Researcher: The target is a bulb-type lectin domain-containing protein from Streptomyces.

Target sequence: MHSDRMRITMRAGGDLVISDENGTVRWSSGTTGQNNYATFKADGELVVRSAYQHTLWSSRTGGHTGAKLVIQNDGNVTILSSGDQTLWAAGTQH

Starting nanobody, numbered sequentially: DVQLVESGGGLVQAGGSLGLSCAASGTIYKNNFMGWYRQAPGKQREMVATSNGRGNGFYADSAKGRFTISRDNAKNTVYLQMNSLKPEDTAVYYCNYVPVSIFPRDSEYWGQGTQVTVSS

The two are predicted to dock like this:
């Protein structure tokens, strides 16, 4: 996922990062593992898991059916409820 | 939605082998994990093996060296070859599908399970 402002990337070392338009990492899940993956669940939870299916990081935003992961125009990355309330924010605005 | 159909369970003597299969159908993401979990009576469900579909298999310690996970991506099917089976492998084996996507679409999916019984 990306925009002109931000890019969300799973790095080879297993860290989910949010980078700005200059390639500077502004947020990191802080996870390690060669085959980690990220998934945004239907209930609104963003997770990073190992290939062994252990949850390594969570936005802790489950239980919000209809939530969406959004790259904002100011460069923030947020999880919004179906009613557009902010459930989680990376704080990457700049 | 994704539907999972498992097959291949049954009764086998200790030291024997079984092959399980699970076909996924419906809205399939290109990037996904498919895998096998098991649950014995009175125990929690545990991961046995998972595959990312790119030639990598990941195994619980209890499965290493005896079980092999593989995929046929054209058929959206995952296989578990179980060799050197032991009575402690007796369980219901569940197929699992996890989409690898940060776009909100689907939850994880589970099959109904297939019984594997290993007699001593």
């Amino acid at each position: 996922m990306h925009s002109d402002r931000m890019r969300i990337t799973m790095r080879a070392g297993g860290d989910l990062v949010i980078s700005d338009e200059n390639g500077t990492v502004r947020w990191s899940s802080g996870t390690t593992g060669q085959n980690n993956y990220a998934t945004f669940k239907a209930d609104g939870e963003l997770v990073v898991r190992s290939a062994y299916q252990h949850t390594l990081w969570s936005s802790r935003t489950g239980g919000h059916t209809g939530a969406k992961l959004v790259i904002q125009n100011d460069g923030n990355v947020t999880i919004l409820s179906s009613g557009d309330q902010t459930l989680w924010a990376a704080g990457t605005q700049h | 939605d994704v539907q999972l159909v498992e097959s291949g369970g049954g009764l086998v003597q200790a030291g024997g082998s079984l092959g399980l299969s699970c076909a996924a159908s419906g809205t399939i993401y290109k990037n996904n994990f498919m895998g096998w979990y098991r649950q014995a009576p009175g125990k929690q469900r545990e991961m046995v093996a998972t595959s990312n579909g790119r030639g990598n298999g990941f195994y619980a310690d209890s499965a290493k060296g005896r079980f092999t996970i593989s995929r046929d991506n054209a058929k959206n099917t995952v296989y578990l070859q179980m060799n050197s089976l032991k009575p402690e492998d007796t369980a219901v084996y569940y197929c699992n599908y996890v989409p690898v996507s940060i776009f909100p679409r689907d939850s994880e999916y589970w099959g109904q399970g297939t019984q594997v019984t290993v007699s001593s």

Modeller: The structures and binding effects, however plausible, are computed rather than measured.

Researcher: Do F33Y and V98E make the binder stick better to the target?

Modeller: No, predicted binding is far worse. In the starting design, our parent, CDR1's Phe33 rests against the target's Tyr37 and Ala51, and CDR3's Val98 meets the same tyrosine. The candidate cannot be placed reliably. A hydroxyl and a charge may suit this nonpolar contact poorly, though either could be responsible.

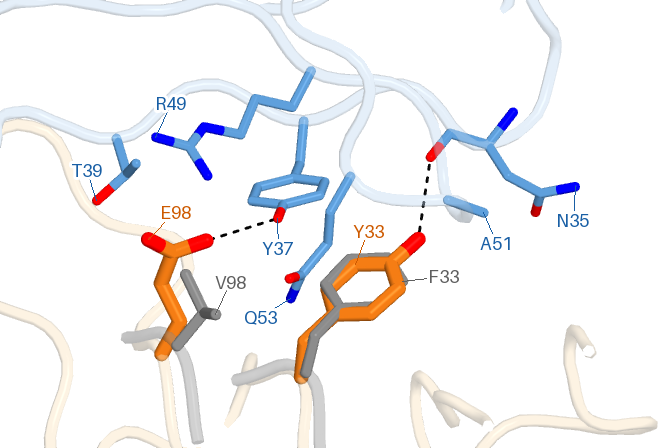
F33Y and V98E near the target's Tyr37 and Ala51, with old side chains gray, new ones orange and target residues blue. Only one of the repeated predictions is pictured each time, with dashes for its possible hydrogen bonds; the description keeps to bonds found in a majority of the models.

Researcher: After R105S, does the binder bind more or less avidly?

Modeller: Apparently neither; predicted binding looks unchanged. CDR3's Arg105 has no stable partner, whereas Ser105 forms backbone hydrogen bonds with the target's Phe40 and Ala42. The binder's Asn52 also gains a hydrogen bond to the target's Asn35, but its Glu108 loses a salt bridge to the target's Arg49. These changes may cancel, and the parent stays.

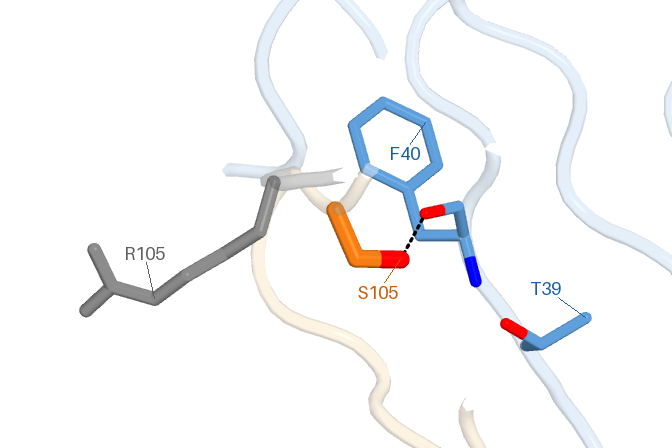
R105S with the target's Thr39 and Phe40.

Researcher: What is the expected outcome of Y59H with E108V, relative to the parent?

Modeller: Likely severely impaired. CDR2's Tyr59 only grazes the target's Tyr52, while CDR3's Glu108 pairs with the target's Arg49. No dependable binding mode emerges afterwards. Valine cannot complement arginine's charge, which may matter, but the histidine could contribute too.

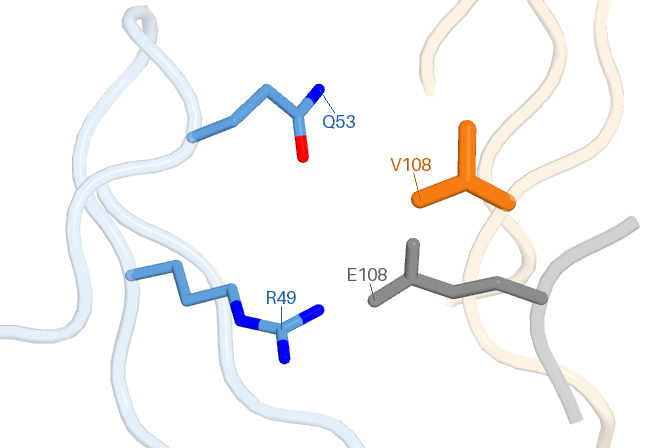
E108V with the target's Arg49 and Gln53.

Researcher: Weaker or stronger: the binder with F33W?

Modeller: Stronger, in the prediction. Trp33 keeps phenylalanine's contacts with the target's Tyr37 and Ala51 and also reaches Asn35. The larger ring system probably covers this surface more fully. This candidate becomes the parent.

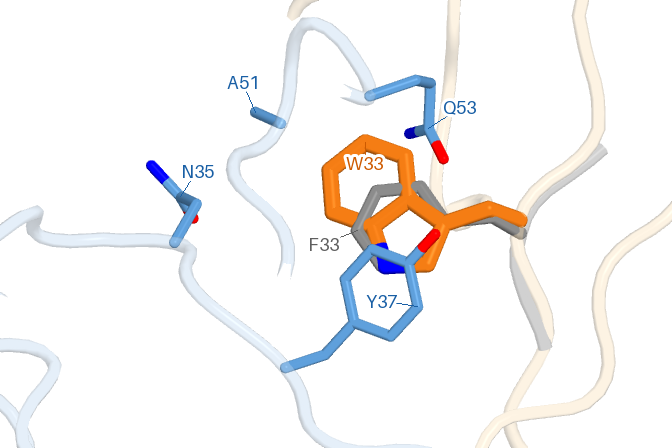
F33W with the target's Asn35, Tyr37 and Ala51.

Researcher: Would I102S with E108D strengthen the binder's grip?

Modeller: No, the modelled grip weakens. CDR3's Ile102 nestles against the target's Ile8, Ala38 and Leu69, whereas the small, polar serine merely brushes Phe40. Asp108 preserves the salt bridge to the target's Arg49, so lost hydrophobic packing is the likelier cause, although neither substitution appears alone.

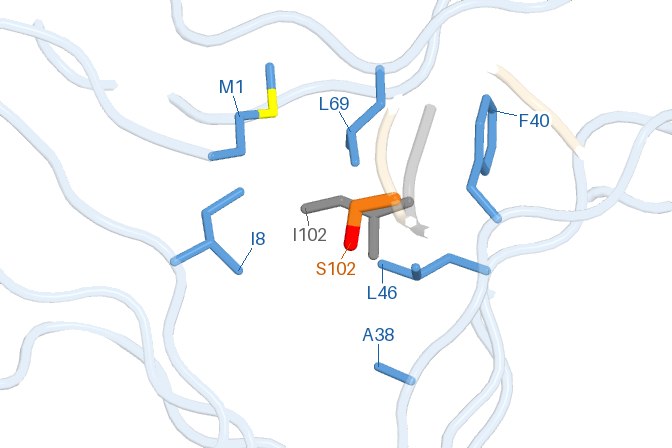
I102S with the target's Ile8, Ala38, Phe40 and Leu69.

Researcher: Does F58L with S107T make the binder stick better?

Modeller: No, computed binding is much worse. CDR2's Phe58 lies against the target's Asn35, Ala51 and Tyr52, while CDR3's Ser107 hardly reaches the target's Ala42. The candidate's position on the target becomes uncertain. I suspect leucine cannot replace the broad, flat ring, but threonine is not cleared.

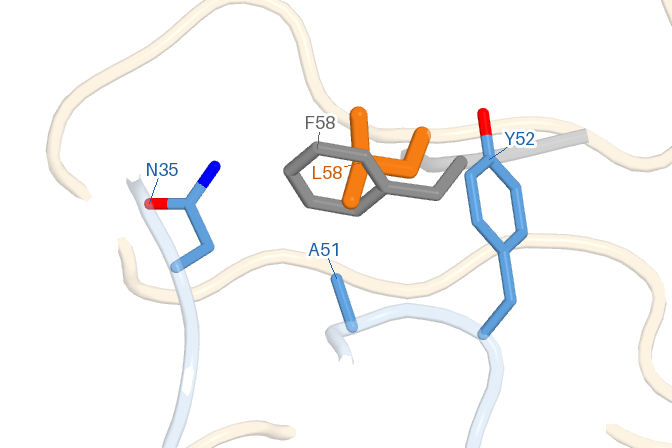
F58L with the target's Asn35, Ala51 and Tyr52.

Researcher: After T50L and F58L, is binding more or less avid?

Modeller: Far less avid, the predictions suggest, again without a reliable placement. CDR2's Thr50 hydrogen-bonds to the backbone of the target's Ala51 and contacts Gln53. Leucine has no hydroxyl to offer, and the Phe58 ring goes too. Both candidates containing F58L fare badly, but each carries another substitution.

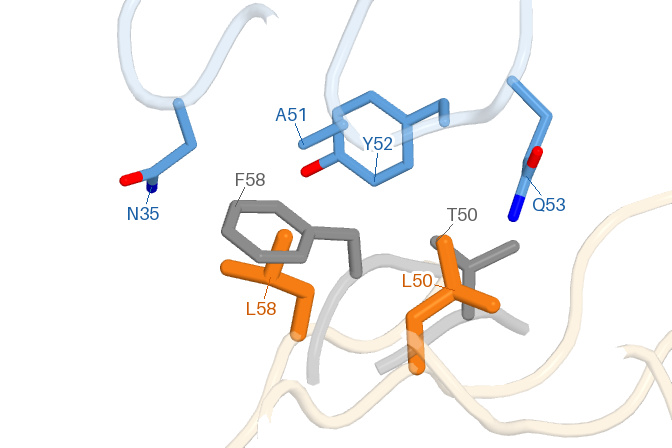
T50L and F58L with the target's Asn35, Ala51, Tyr52 and Gln53.

Researcher: What should we expect from W33L with D106N?

Modeller: Binding is likely much impaired relative to the parent. Trp33 covers the target's Asn35, Tyr37 and Ala51, while CDR3's Asp106 only skims the target's Phe40, Lys41 and Ala42. The new arrangement is too uncertain to read. Shrinking the aromatic side chain is a plausible cause, though removing a negative charge near that lysine might also count.

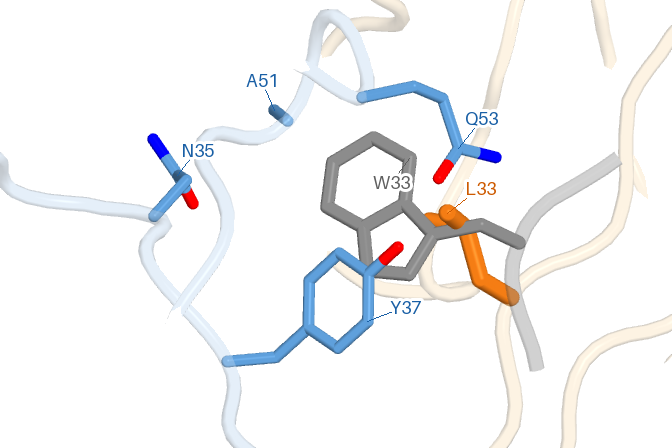
W33L with the target's Asn35, Tyr37 and Ala51.

Researcher: Weaker or stronger: the binder with Y59N and E108A?

Modeller: Much weaker, as modelled, with no trustworthy complex. The substitutions remove Tyr59's light touch on the target's Tyr52 and Glu108's charge pairing with the target's Arg49. This echoes Y59H with E108V, but since the same positions change together, their effects remain entangled.

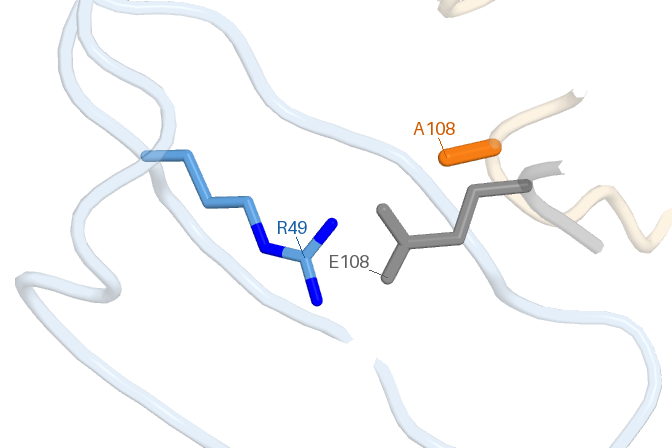
E108A with the target's Arg49.

Researcher: Would N52T with P104L strengthen the grip?

Modeller: No, the predicted grip weakens sharply. CDR2's Asn52 sits at the fringe of the target's Asn35, and CDR3's Pro104 leans on the target's Phe40. The candidate finds no convincing placement. Proline restricts the backbone, so leucine might alter the loop's shape, but the contacts do not settle which substitution matters.

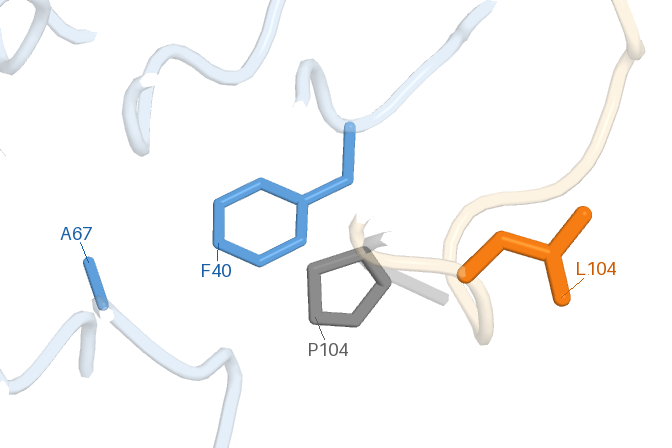
P104L with the target's Phe40 and Ala67.

Researcher: Does S101T make the binder stick better?

Modeller: No, predicted binding stays roughly where it was. CDR3's Ser101 uses its backbone to hydrogen-bond with the target's Thr39 and Phe40. Thr101 keeps the Phe40 bond but not the Thr39 one. With the main chain doing the work, an extra methyl group may matter little. We keep the parent.

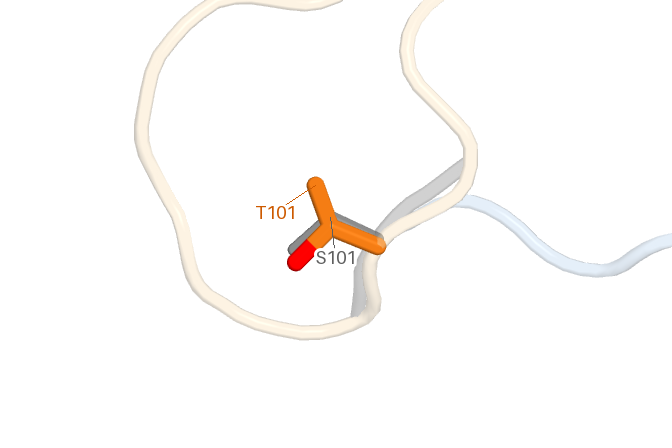
S101T, with no target residue close enough to be drawn.

Researcher: After I102M and F103Y, does the binder bind more or less avidly?

Modeller: More avidly, the modelling suggests. Met102 retains isoleucine's contacts with the target's Ala38 and Leu69, gives up Ile8, and adds Met1 and Leu46. Next along CDR3, Phe103 scarcely meets the target's Phe40, whereas Tyr103 rests on its Met1. A long, flexible nonpolar chain may fit this hydrophobic patch better, but the credit belongs to the pair. Both carry forward into the new parent.

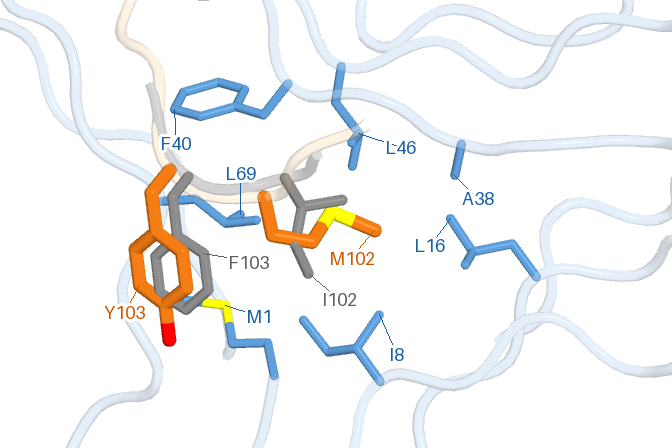
I102M and F103Y with the target's Met1, Ala38, Leu46 and Leu69.

Researcher: What is the expected outcome of P104T?

Modeller: Likely comparable to the parent, which we retain. Proline's packing against the target's Phe40 dwindles to a glancing contact with threonine. So proline seems dispensable here, and losing its rigidity is a doubtful explanation for the earlier result with N52T and P104L.

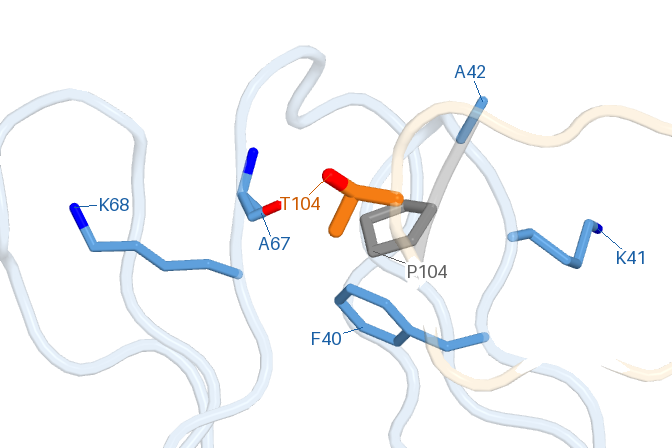
P104T with the target's Phe40, Lys41 and Ala42.

Researcher: Weaker or stronger: the binder with S101T and S107P?

Modeller: Stronger, as predicted, and this becomes the parent. Thr101 makes the same backbone bonds as serine to the target's Thr39 and Phe40, and Pro107, like Ser107, only just reaches the target's Ala42. The contacts do not explain the gain. Proline may steady CDR3, but S101T's neutral result comes from an earlier parent, so we cannot credit proline alone.

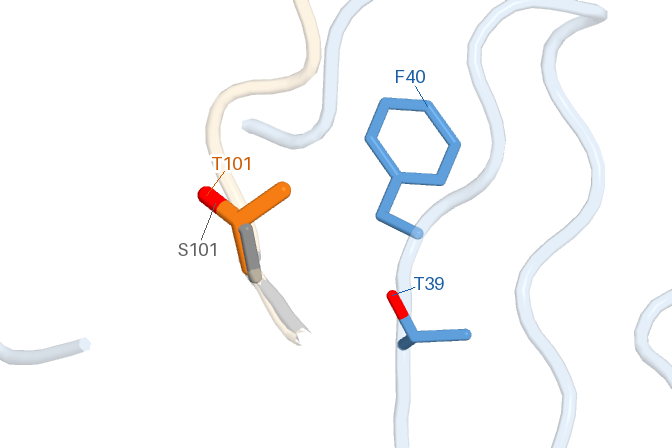
S101T with the target's Thr39 and Phe40.

Researcher: Would W33Y with M102R strengthen the grip?

Modeller: No, the computed grip is far weaker, and the binding mode is unclear. In the parent, Trp33 lies on the target's Tyr37 and Ala51, and Met102 sits among the target's Met1, Ala38, Leu46 and Leu69. Arginine would bring a charge into that oily patch, which is probably costly. Tyr33 again appears in a poor candidate, though never on its own.

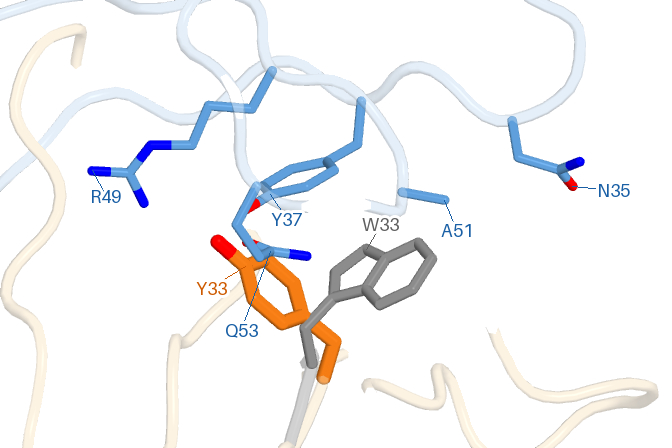
W33Y laid onto the parent's pose, with the target's Asn35, Tyr37 and Ala51.

Researcher: Do T101F and P104G make the binder stick better?

Modeller: No, predicted binding is far worse. Phe101 moves onto the target's Met1, Ile8, Ala38, Leu46 and Leu69, and its backbone bonds to Ala38 instead of Thr39 and Phe40. The binder's Met102 loses Met1, Ala38 and Leu46, and Gly104 keeps none of proline's hold on the target's Phe40, Lys41 and Ala42. Trp33 picks up the target's Asn35 and Val98 its Thr39, apparently without compensating. I infer that the ring competes with Met102 and shifts the loop, perhaps helped by glycine's flexibility.

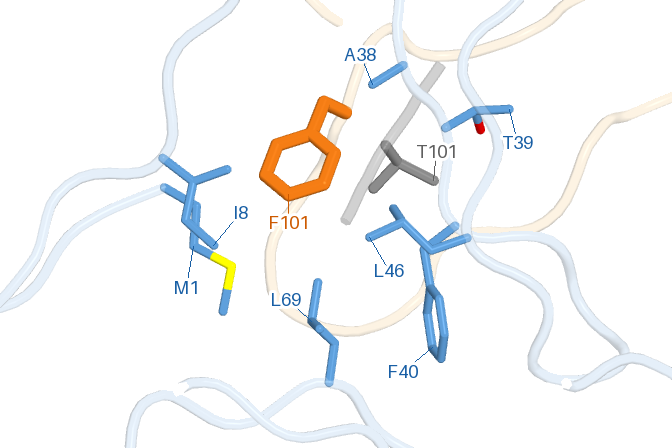
T101F with the target's Met1, Ile8, Ala38, Thr39, Phe40, Leu46 and Leu69.

Researcher: Which design comes out best overall?

Modeller: The current parent, carrying F33W, S101T, I102M, F103Y and S107P. It is predicted to bind far better than the starting design, with a confidently modelled interface.

Final sequence: DVQLVESGGGLVQAGGSLGLSCAASGTIYKNNWMGWYRQAPGKQREMVATSNGRGNGFYADSAKGRFTISRDNAKNTVYLQMNSLKPEDTAVYYCNYVPVTMYPRDPEYWGQGTQVTVSS

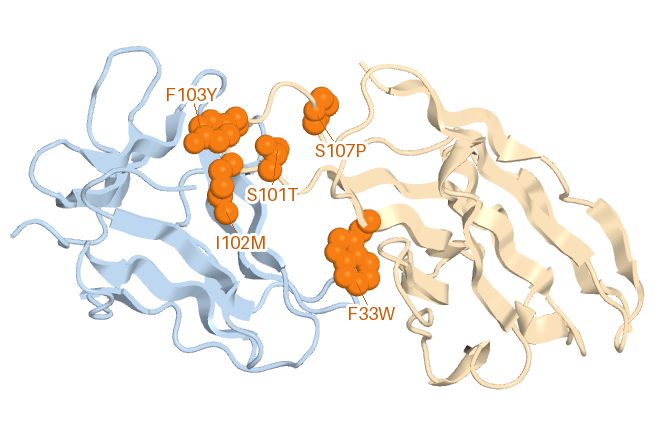
The whole final complex, with the target pale blue, the binder pale orange and side chains that differ from the start as orange spheres.

Researcher: What does this target want from a binder?

Modeller: The predictions favor a large aromatic at binder position 33, against the target's Tyr37 and Ala51. Tryptophan there is the only gain traced to a single substitution. They also favor a sizeable nonpolar side chain at 102 for the target's Met1, Ala38, Leu46 and Leu69, with Met102 beside Tyr103 the best combination seen. Position 101 does well as serine or threonine, with its backbone bonded to the target's Thr39 and Phe40, and the best design pairs Thr101 with Pro107.

On evidence from paired substitutions, they favor keeping the binder's Phe58 over the target's Asn35, Ala51 and Tyr52, its Thr50 for the bond to Ala51, and an acidic residue at 108 opposite Arg49. Positions 104 and 105 tolerate threonine and serine, respectively. The changes to avoid, with the same caution, are polar or charged residues at 102, a bulky ring at 101, a charge at 98, and leucine or tyrosine at 33.